# An antibody Fv against a Chitinophaga DUF4248 protein

How do you grip a surface where greasy side chains sit right beside charged and polar ones? Covering the nonpolar groups pays, but any polar group covered along with them loses its water and needs a new partner. That is the problem posed by our target, a DUF4248 domain-containing protein from Chitinophaga, whose site is built from helices and their connecting loops.

Here is the target sequence: MKEKEAFRIKAMNTKELANSYGVSRRVFNTWLQPFIADIGPRRGHYFTTLQVKMILDKLGPYNLGAE

And here is the starting Fv: VH: QVQLQQSGAELSKPGASVKMSCKASGYTFTYYFMHWIKQRPGQGLEWIGYILAKNGKIEYNQNFKDKATLTADKSSSTAYMELSSLTSEDSAVYYCARQELPYLYWGQGTTLTVSS VL: DIQLTQSPSSLAVSAGDNVTMSCKSSQSVFSELSDKNQLAWYQQKPGQSPKLLIYWASTRESGVPDRFTGSGSGTDFTLTISRVQVEDLAIYYCHQMYSPPTFGGGTKLEIK

Modelled complex:
Amino acid sequence: MKEKEAFRIKAMNTKELANSYGVSRRVFNTWLQPFIADIGPRRGHYFTTLQVKMILDKLGPYNLGAE
Amino acid sequence: QVQLQQSGAELSKPGASVKMSCKASGYTFTYYFMHWIKQRPGQGLEWIGYILAKNGKIEYNQNFKDKATLTADKSSSTAYMELSSLTSEDSAVYYCARQELPYLYWGQGTTLTVSS
Amino acid sequence: DIQLTQSPSSLAVSAGDNVTMSCKSSQSVFSELSDKNQLAWYQQKPGQSPKLLIYWASTRESGVPDRFTGSGSGTDFTLTISRVQVEDLAIYYCHQMYSPPTFGGGTKLEIK
Repeated sequence: MKEKEAFRIKAMNTKELANSYGVSRRVFNTWLQPFIADIGPRRGHYFTTLQVKMILDKLGPYNLGAE
Repeated sequence: QVQLQQSGAELSKPGASVKMSCKASGYTFTYYFMHWIKQRPGQGLEWIGYILAKNGKIEYNQNFKDKATLTADKSSSTAYMELSSLTSEDSAVYYCARQELPYLYWGQGTTLTVSS
Repeated sequence: DIQLTQSPSSLAVSAGDNVTMSCKSSQSVFSELSDKNQLAWYQQKPGQSPKLLIYWASTRESGVPDRFTGSGSGTDFTLTISRVQVEDLAIYYCHQMYSPPTFGGGTKLEIK
């Protein structure tokens, strides 16, 4: 029986997130704008693991990989 | 050129449901939030919710959670809103609007009249 | 939620006058993501859908006359219309894009 794989969260910058969603950074920033007050500022150029989890909660998962 | 073509005027009775449409063209439908906004005659603008067609993510204004149901059809680039349990308070113009940073591009509106 | 309060609710002026209207938000609408204030102004003429005038508080949309000026930051915003024309008869709404998005109550401009 195949075990259910847990969805992994890592720190990511804007380019990595946009690429994961299959969109440009411009489109991704448009998606993110309504929620940025809840998500908070990046740490440097990266969203922390917690912030990425919040982004996935607001926007839905980007890529689950192979089955 | 971006266009949002909304379905025609609706005349409904209290207690019924209605489903209206918003057909998008001139852009990648799945890449942008589609908002819905209510405007009663002589009144202001009230946000209902939005849908992101790429993955089906939806958010509702809490006041509309039991009133409105948002869906989207990626193949026809069409967003839909269904309003249930209609009352006279639901008589309004309903707009779809495509999100752009940081503003909205609006459709022409669909007028709903709920008459007893 | 961010509340937008517009004032006045209505005003009537003569063509050629200058008018100023206010939009105040209950919280800052400044975004570190864009480095901009996330506030827009819309014009709604009778029988029409809202049309964008100003975004990022002070940037005019293409085709909008330069007599329309947006200003302000943080929580206090102003739309100024210089040398008002008869065609400027409309309701003007401010709008912010943080979730949940909200609109001001509108300012109705009438031309005597």

Nothing here is measured: every structure and every effect is a computed prediction. Numbering runs sequentially along each chain, without an antibody scheme. Binder residues carry a VH or VL label, and the others belong to the target. We build each mutant on the best design so far, which I call the reference.

## The light-chain loops and the W31 surface

We begin in CDR-L1, with two VL swaps, L to Q at position 33 and Q to N at position 38. With the reference as the baseline, the pair lowers predicted affinity. In the reference, VL L33 lies against the target's L32 and I36, and VL Q38 touches Q33. The mutant has no reliable pose, so its contacts are unknown. A polar amide may suit those aliphatic neighbors poorly, or the shorter asparagine may fall short.

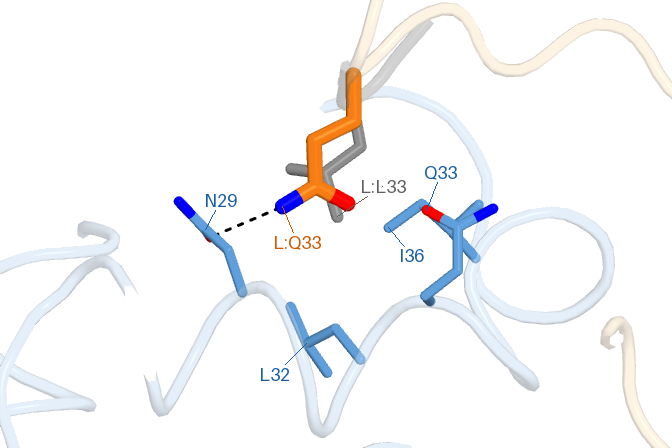
The VL swap L to Q at position 33 near target N29, L32, Q33 and I36, with the old side chain gray, the new one orange and target residues blue. The close-ups each come from a single predicted structure, whose polar contacts are dashed; the text counts only contacts that most of the models share.

Next is F to S at VH position 33, in CDR-H1. This mutant is predicted to associate far less readily than the reference. The phenylalanine rests on the target's W31, and with serine the complex cannot be placed with confidence. Presumably a small hydroxyl group cannot replace a ring as cover for tryptophan.

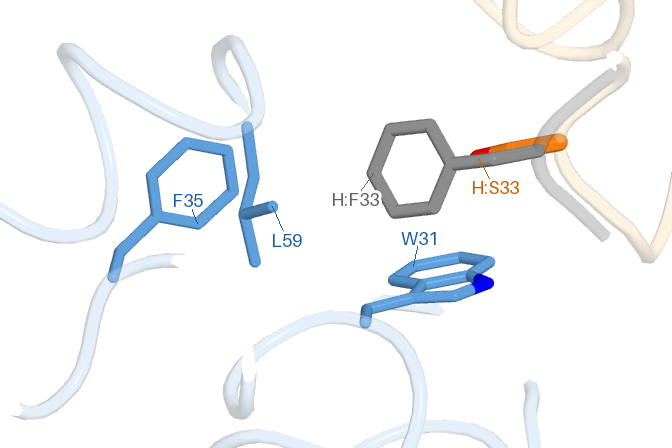
F to S at VH position 33, laid onto the earlier design's pose, with target W31, F35 and L59.

Now take L to V at VH position 101, in CDR-H3, with S to F at VL position 31, in CDR-L1. Judged against the reference, the modelled hold is much looser. Both original residues meet the target's Q33, the leucine by packing and the serine by a hydrogen bond. Phenylalanine cannot make that bond and adds considerable bulk, but with two swaps and no dependable pose, the cause stays open.

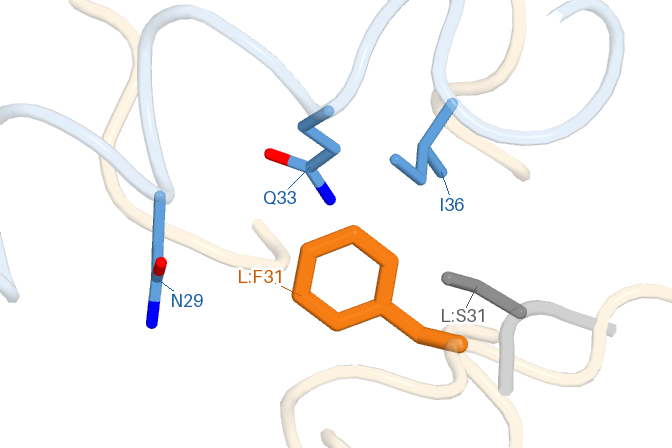
S to F at VL position 31, with target N29, Q33 and I36.

## Around P34, F35 and I36

Suppose the binder takes on K to R at VH position 57, in CDR-H2, and S to R at VL position 99, in CDR-L3. The predicted result is a large improvement in binding. The lysine hydrogen-bonded to the backbone of target D57 and touched K58 and L59. Its replacement lies on F35, although close to the like charge of K58. VL 99 gives up packing on P34 and F35, and a backbone hydrogen bond to P34, to rest on A37.

The whole pose shifts. VH F33 gains P34, VH Y50 moves from F35 to P34, and VH Q99 picks up Q33, which VH L101 and VL S31 let go. Arginine's flat guanidinium suits an aromatic neighbor, but the gain may belong to either swap or to the new seating. Both arginines go into the reference.

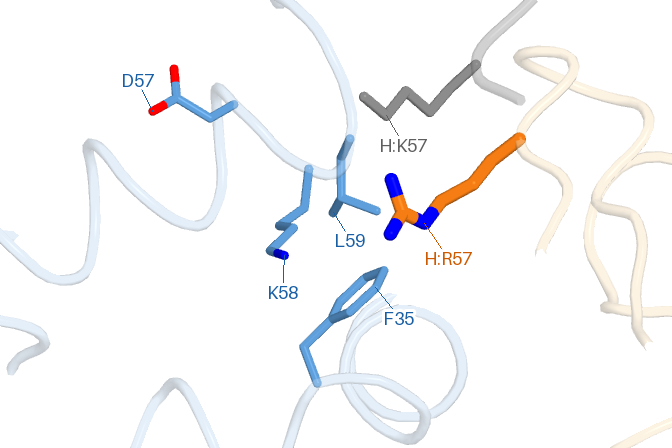
K to R at VH position 57, with target F35, D57, K58 and L59.

From there we try S to L at VL position 34, in CDR-L1. Relative to the new baseline, computed affinity falls. The serine only grazed target I36, whereas leucine packs against it. VL Q38 also gains I36, while VL S31 loses it. The extra nonpolar contact looks attractive, and these rearrangements do not clearly explain the loss.

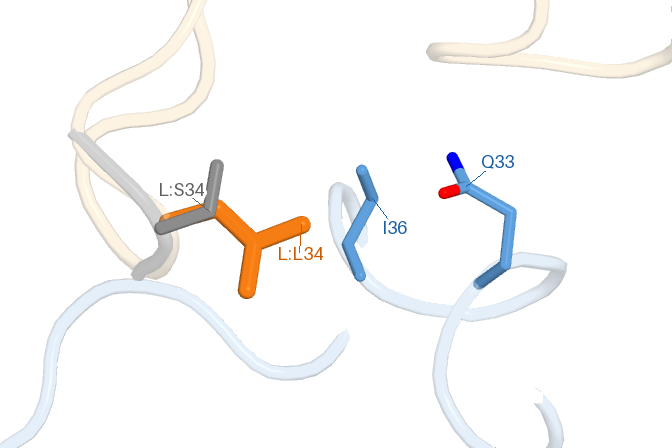
S to L at VL position 34, with target Q33 and I36.

The next mutant has three VH swaps: Y to V at position 31, Y to G at position 50 and L to I at position 101. We expect it to associate much less readily than the reference. VH Y31 covers target V23 and V27 and makes a backbone hydrogen bond with W31. VH Y50 lies on P34, and VH L101 now sits on N29 and T30. No credible pose emerges. Removing two rings plausibly strips away much packing surface, though no single swap can be blamed.

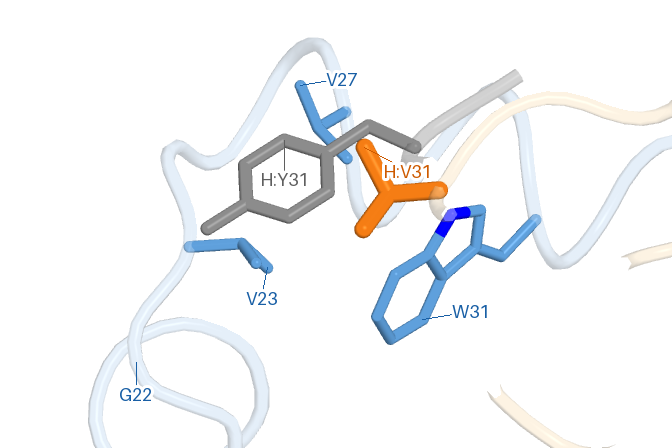
Y to V at VH position 31, laid onto the earlier design's pose, with target G22, V23, V27 and W31.

Consider R to G at VH position 57, together with L to I at VL position 33. The predicted grip is far looser than the reference's. Glycine has no side chain to lay on target F35. VL L33, since the shift, nestles among I36, I39, R42 and F47, where isoleucine's earlier branch might fit differently. The mutant's pose is too uncertain to distinguish these ideas.

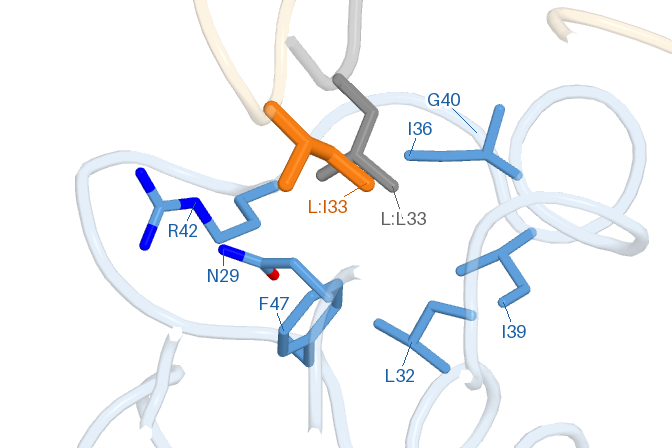
L to I at VL position 33, with target L32, I36, I39, R42 and F47.

What about F to M at VH position 33, E to F at VL position 32 and Y to L at VL position 98? Were the binder to adopt all three, we would expect a large loss of binding. In the reference, VH F33 spans target W31 and P34, VL E32 touches P41, and VL Y98 covers I36 and A37. The replacements are all hydrophobic, yet give no trustworthy pose, which suggests that greasiness alone is insufficient.

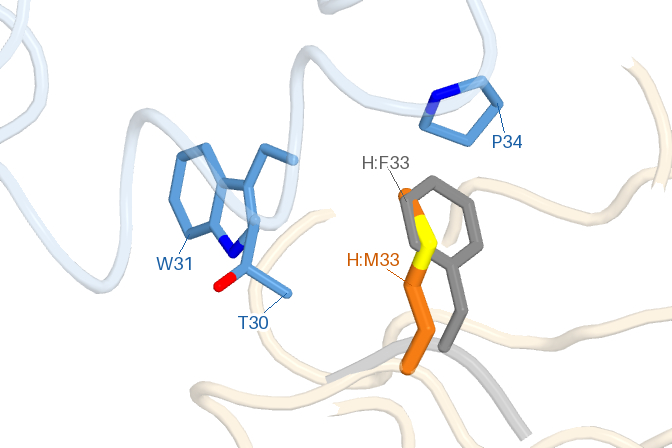
F to M at VH position 33, with target T30, W31 and P34.

## CDR-H2, CDR-L3 and their neighbors

Here is a single swap in CDR-H2, L to M at VH position 52. It lowers predicted affinity from the baseline. Both side chains pack on target W31, and VH Y32 even gains a contact with T30. Methionine's flexibility may cost more to pin down, but the contacts themselves offer no explanation.

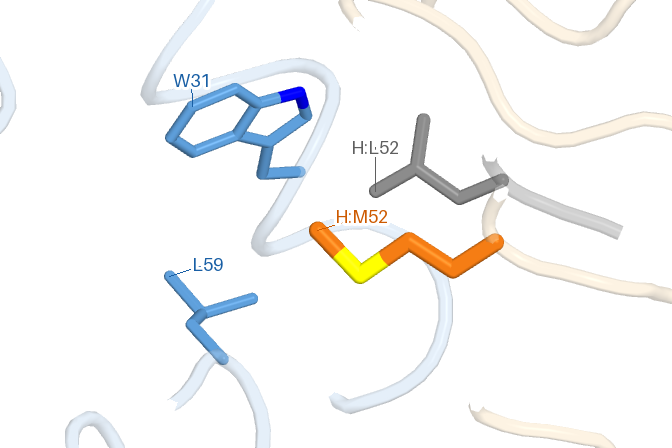
L to M at VH position 52, with target W31 and L59.

Over in CDR-L3, we make Y to I at VL position 98. In the model, this mutant associates far less readily than the reference. Isoleucine still reaches target I36 and A37, and adds a hydrogen bond between its backbone and that of A37. So keeping the same partners does not guarantee the same outcome. My inference is that the broad ring covers this helix, or supports its own loop, better than a branched chain.

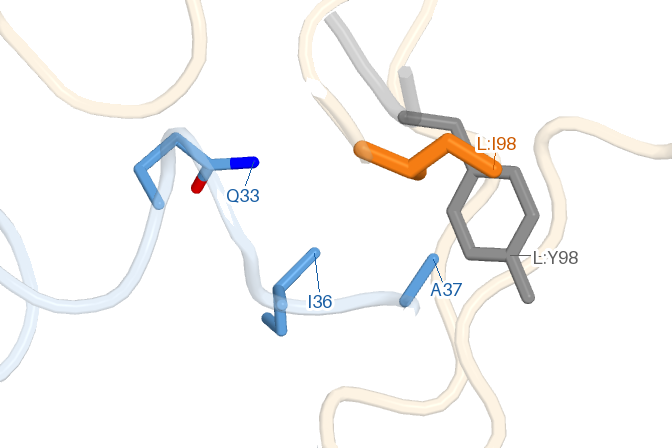
Y to I at VL position 98, with target Q33, I36 and A37.

Now pair Y to L at VH position 50 with L to T at VL position 33. The computed hold is much weaker than the reference's. One swap takes a ring off target P34, and the other puts a short, polar residue where leucine met I36, I39, R42 and F47. Either could matter, and the mutant's placement is unresolved.

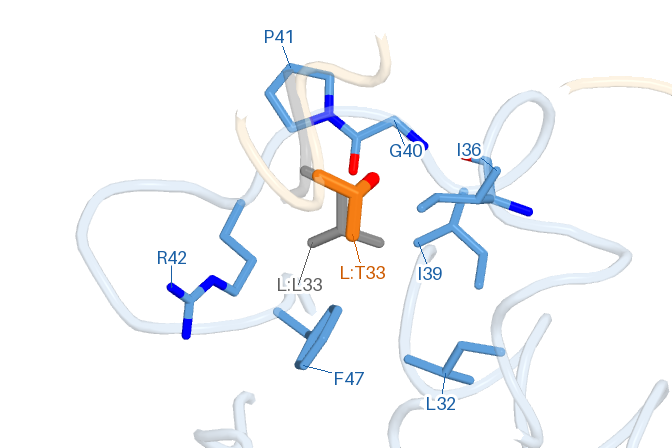
L to T at VL position 33, laid onto the earlier design's pose, with target I36, I39, R42 and F47.

Were we to make Y to H at VH position 32 and L to Y at VH position 101, the prediction is a steep loss of binding. VH Y32 hydrogen-bonds to target R26, while histidine merely brushes T30. The new VH Y101 keeps leucine's contacts with N29 and T30, and adds Q33 and a backbone hydrogen bond with T30. The lost bond may outweigh those additions, or the ring may be too bulky here.

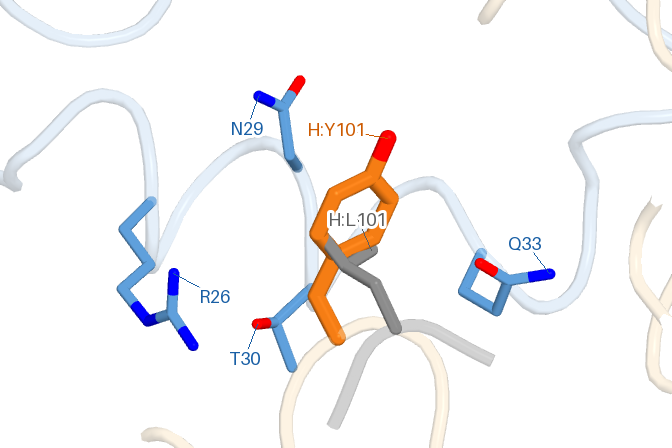
L to Y at VH position 101, with target R26, N29, T30 and Q33.

Next comes L to S at VL position 33, on its own. Predicted affinity drops far below the baseline, and no convincing pose remains. Here we can attribute the effect to one position. Serine is probably too small and polar to fill the space among target I36, I39, R42 and F47. That fits the earlier losses with glutamine, isoleucine and threonine, although each of those came with a second swap.

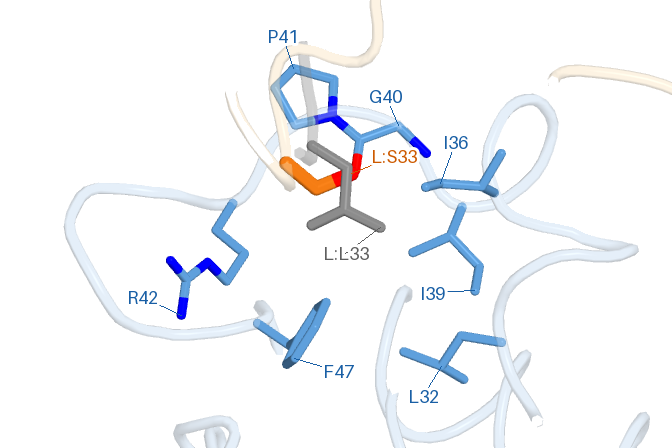
L to S at VL position 33, with target I36, I39, R42 and F47.

## The surface from Y21 to L59

Back in CDR-H2, we try K to R at VH position 54. The mutant is predicted to associate more readily than the reference. Lysine packed only on target W31. Arginine keeps that contact, reaches Y21 and hydrogen-bonds to the backbone of L59. Nearby, VH F33 gains F35 and VH Q99 gains P34, while VH L52 slips away from W31. The charge is unchanged, so the benefit probably comes from guanidinium's reach, flat face and extra donors. This becomes the reference.

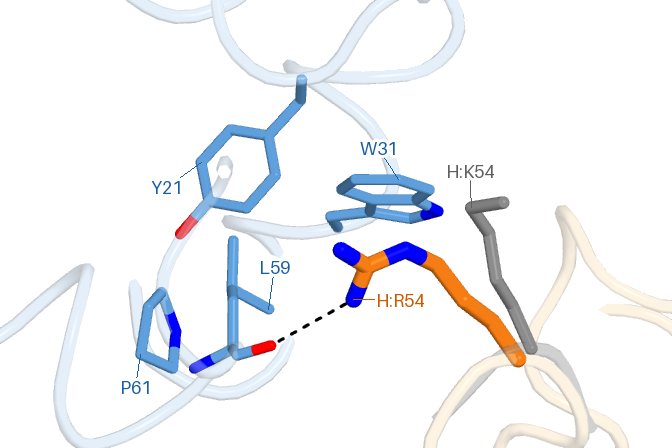
K to R at VH position 54, with target Y21, W31, L59 and P61.

On that background come three VH swaps: Y to H at position 31, L to F at position 52 and L to A at position 101. Judged against the reference, the modelled hold is firmer. Histidine preserves tyrosine's contacts with target V23, V27 and W31. Phenylalanine packs on W31, which leucine was hardly reaching. Alanine touches Q33 in place of N29 and T30, and VH R54 adds a hydrogen bond to the backbone of P61. Renewed cover for W31 is an appealing explanation, but the credit belongs to the set, and we carry all three forward.

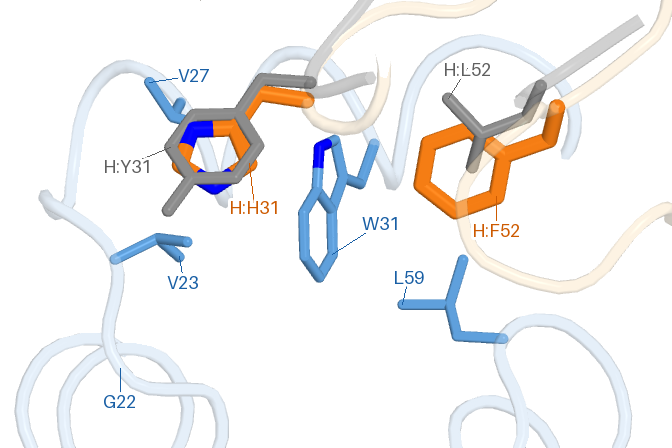
Y to H at VH position 31 and L to F at VH position 52, with target V23, V27, W31 and L59.

## CDR-L1 and its surroundings

Give the binder S to A at VL position 31, and we would expect essentially no change in binding. Both residues pack on target I36, so the hydroxyl seems dispensable in this pose. We keep the reference.

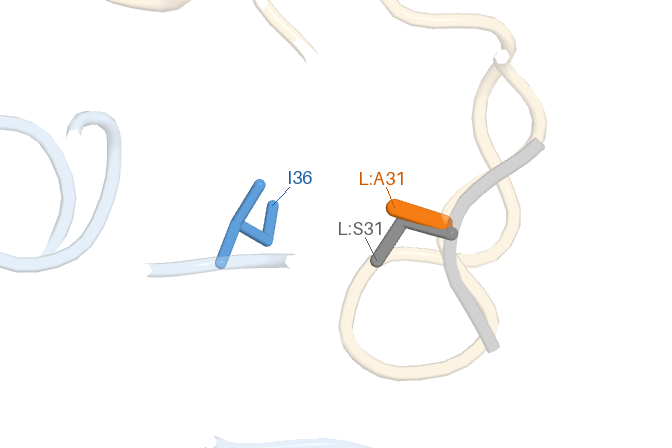
S to A at VL position 31, with target I36.

Now combine S to A at VL position 31 with S to N at VL position 34. Predicted affinity stays around the baseline. Alanine again rests on target I36, and asparagine, like serine, just skims it. VL Q38 gains I36 as VL Y98 loses it, with no evident net benefit, so neither swap is retained.

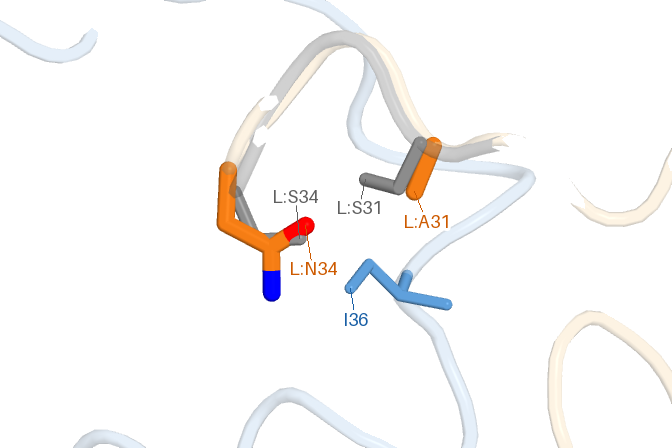
S to A at VL position 31 and S to N at VL position 34, with target I36.

Then we have D to E at VL position 35, with P to S at VL position 101, in CDR-L3. This mutant is computed to associate about as readily as the reference. Neither position contacts the target consistently, before or after. Elsewhere, VH R54 gains a hydrogen bond to the backbone of Y62, VL R99 forms a salt bridge with D38, and VH R57 stops packing on K58. These adjustments bring no clear advantage, and the reference stands.

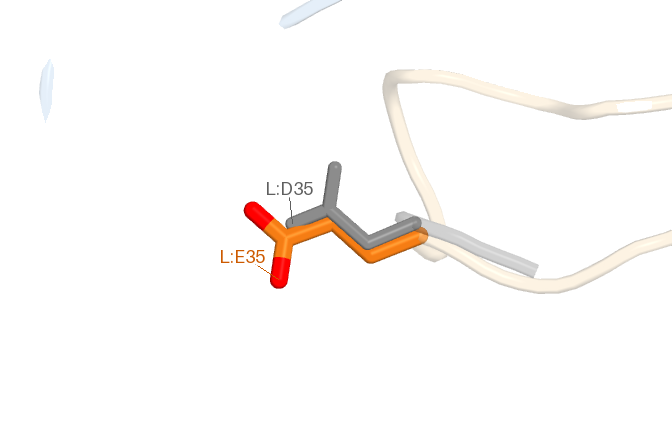
D to E at VL position 35, with no target residue close enough to be drawn.

## What this target wants

The best design overall carries VH H31, F52, R54, R57 and A101, plus VL R99. It is predicted to bind far better than the starting Fv, with a confidently modelled interface.

Its sequence is: VH: QVQLQQSGAELSKPGASVKMSCKASGYTFTHYFMHWIKQRPGQGLEWIGYIFARNGRIEYNQNFKDKATLTADKSSSTAYMELSSLTSEDSAVYYCARQEAPYLYWGQGTTLTVSS VL: DIQLTQSPSSLAVSAGDNVTMSCKSSQSVFSELSDKNQLAWYQQKPGQSPKLLIYWASTRESGVPDRFTGSGSGTDFTLTISRVQVEDLAIYYCHQMYRPPTFGGGTKLEIK

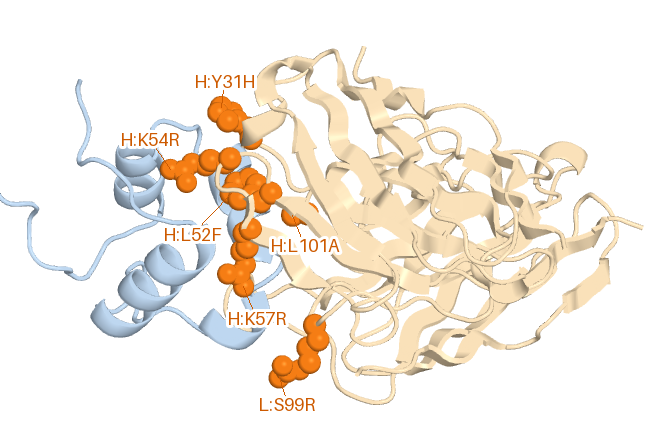
The whole final complex, with the target pale blue, the binder pale orange and side chains that differ from the start as orange spheres.

The predictions favor flat side chains around the target's W31, P34 and F35, supplied by VH F33, Y50 and F52, with a ring at VH 31 over V23 and V27. They favor arginine at VH 54, where it can both pack on aromatics and bond to exposed backbone. Arginines at VH 57 and VL 99 are supported as a pair, and VH H31, F52 and A101 as a trio. On the light chain, they favor leucine at VL 33, among I36, I39, R42 and F47, and tyrosine at VL 98, beside I36 and A37.

The models argue against serine at VH 33 or VL 33, isoleucine at VL 98, methionine at VH 52 and leucine at VL 34. Modest swaps at VL 31, 34, 35 and 101 look tolerated but unrewarding. Above all, avoid judging a swap by added contacts alone: on this surface, the predictions appear to reward the shape that makes them.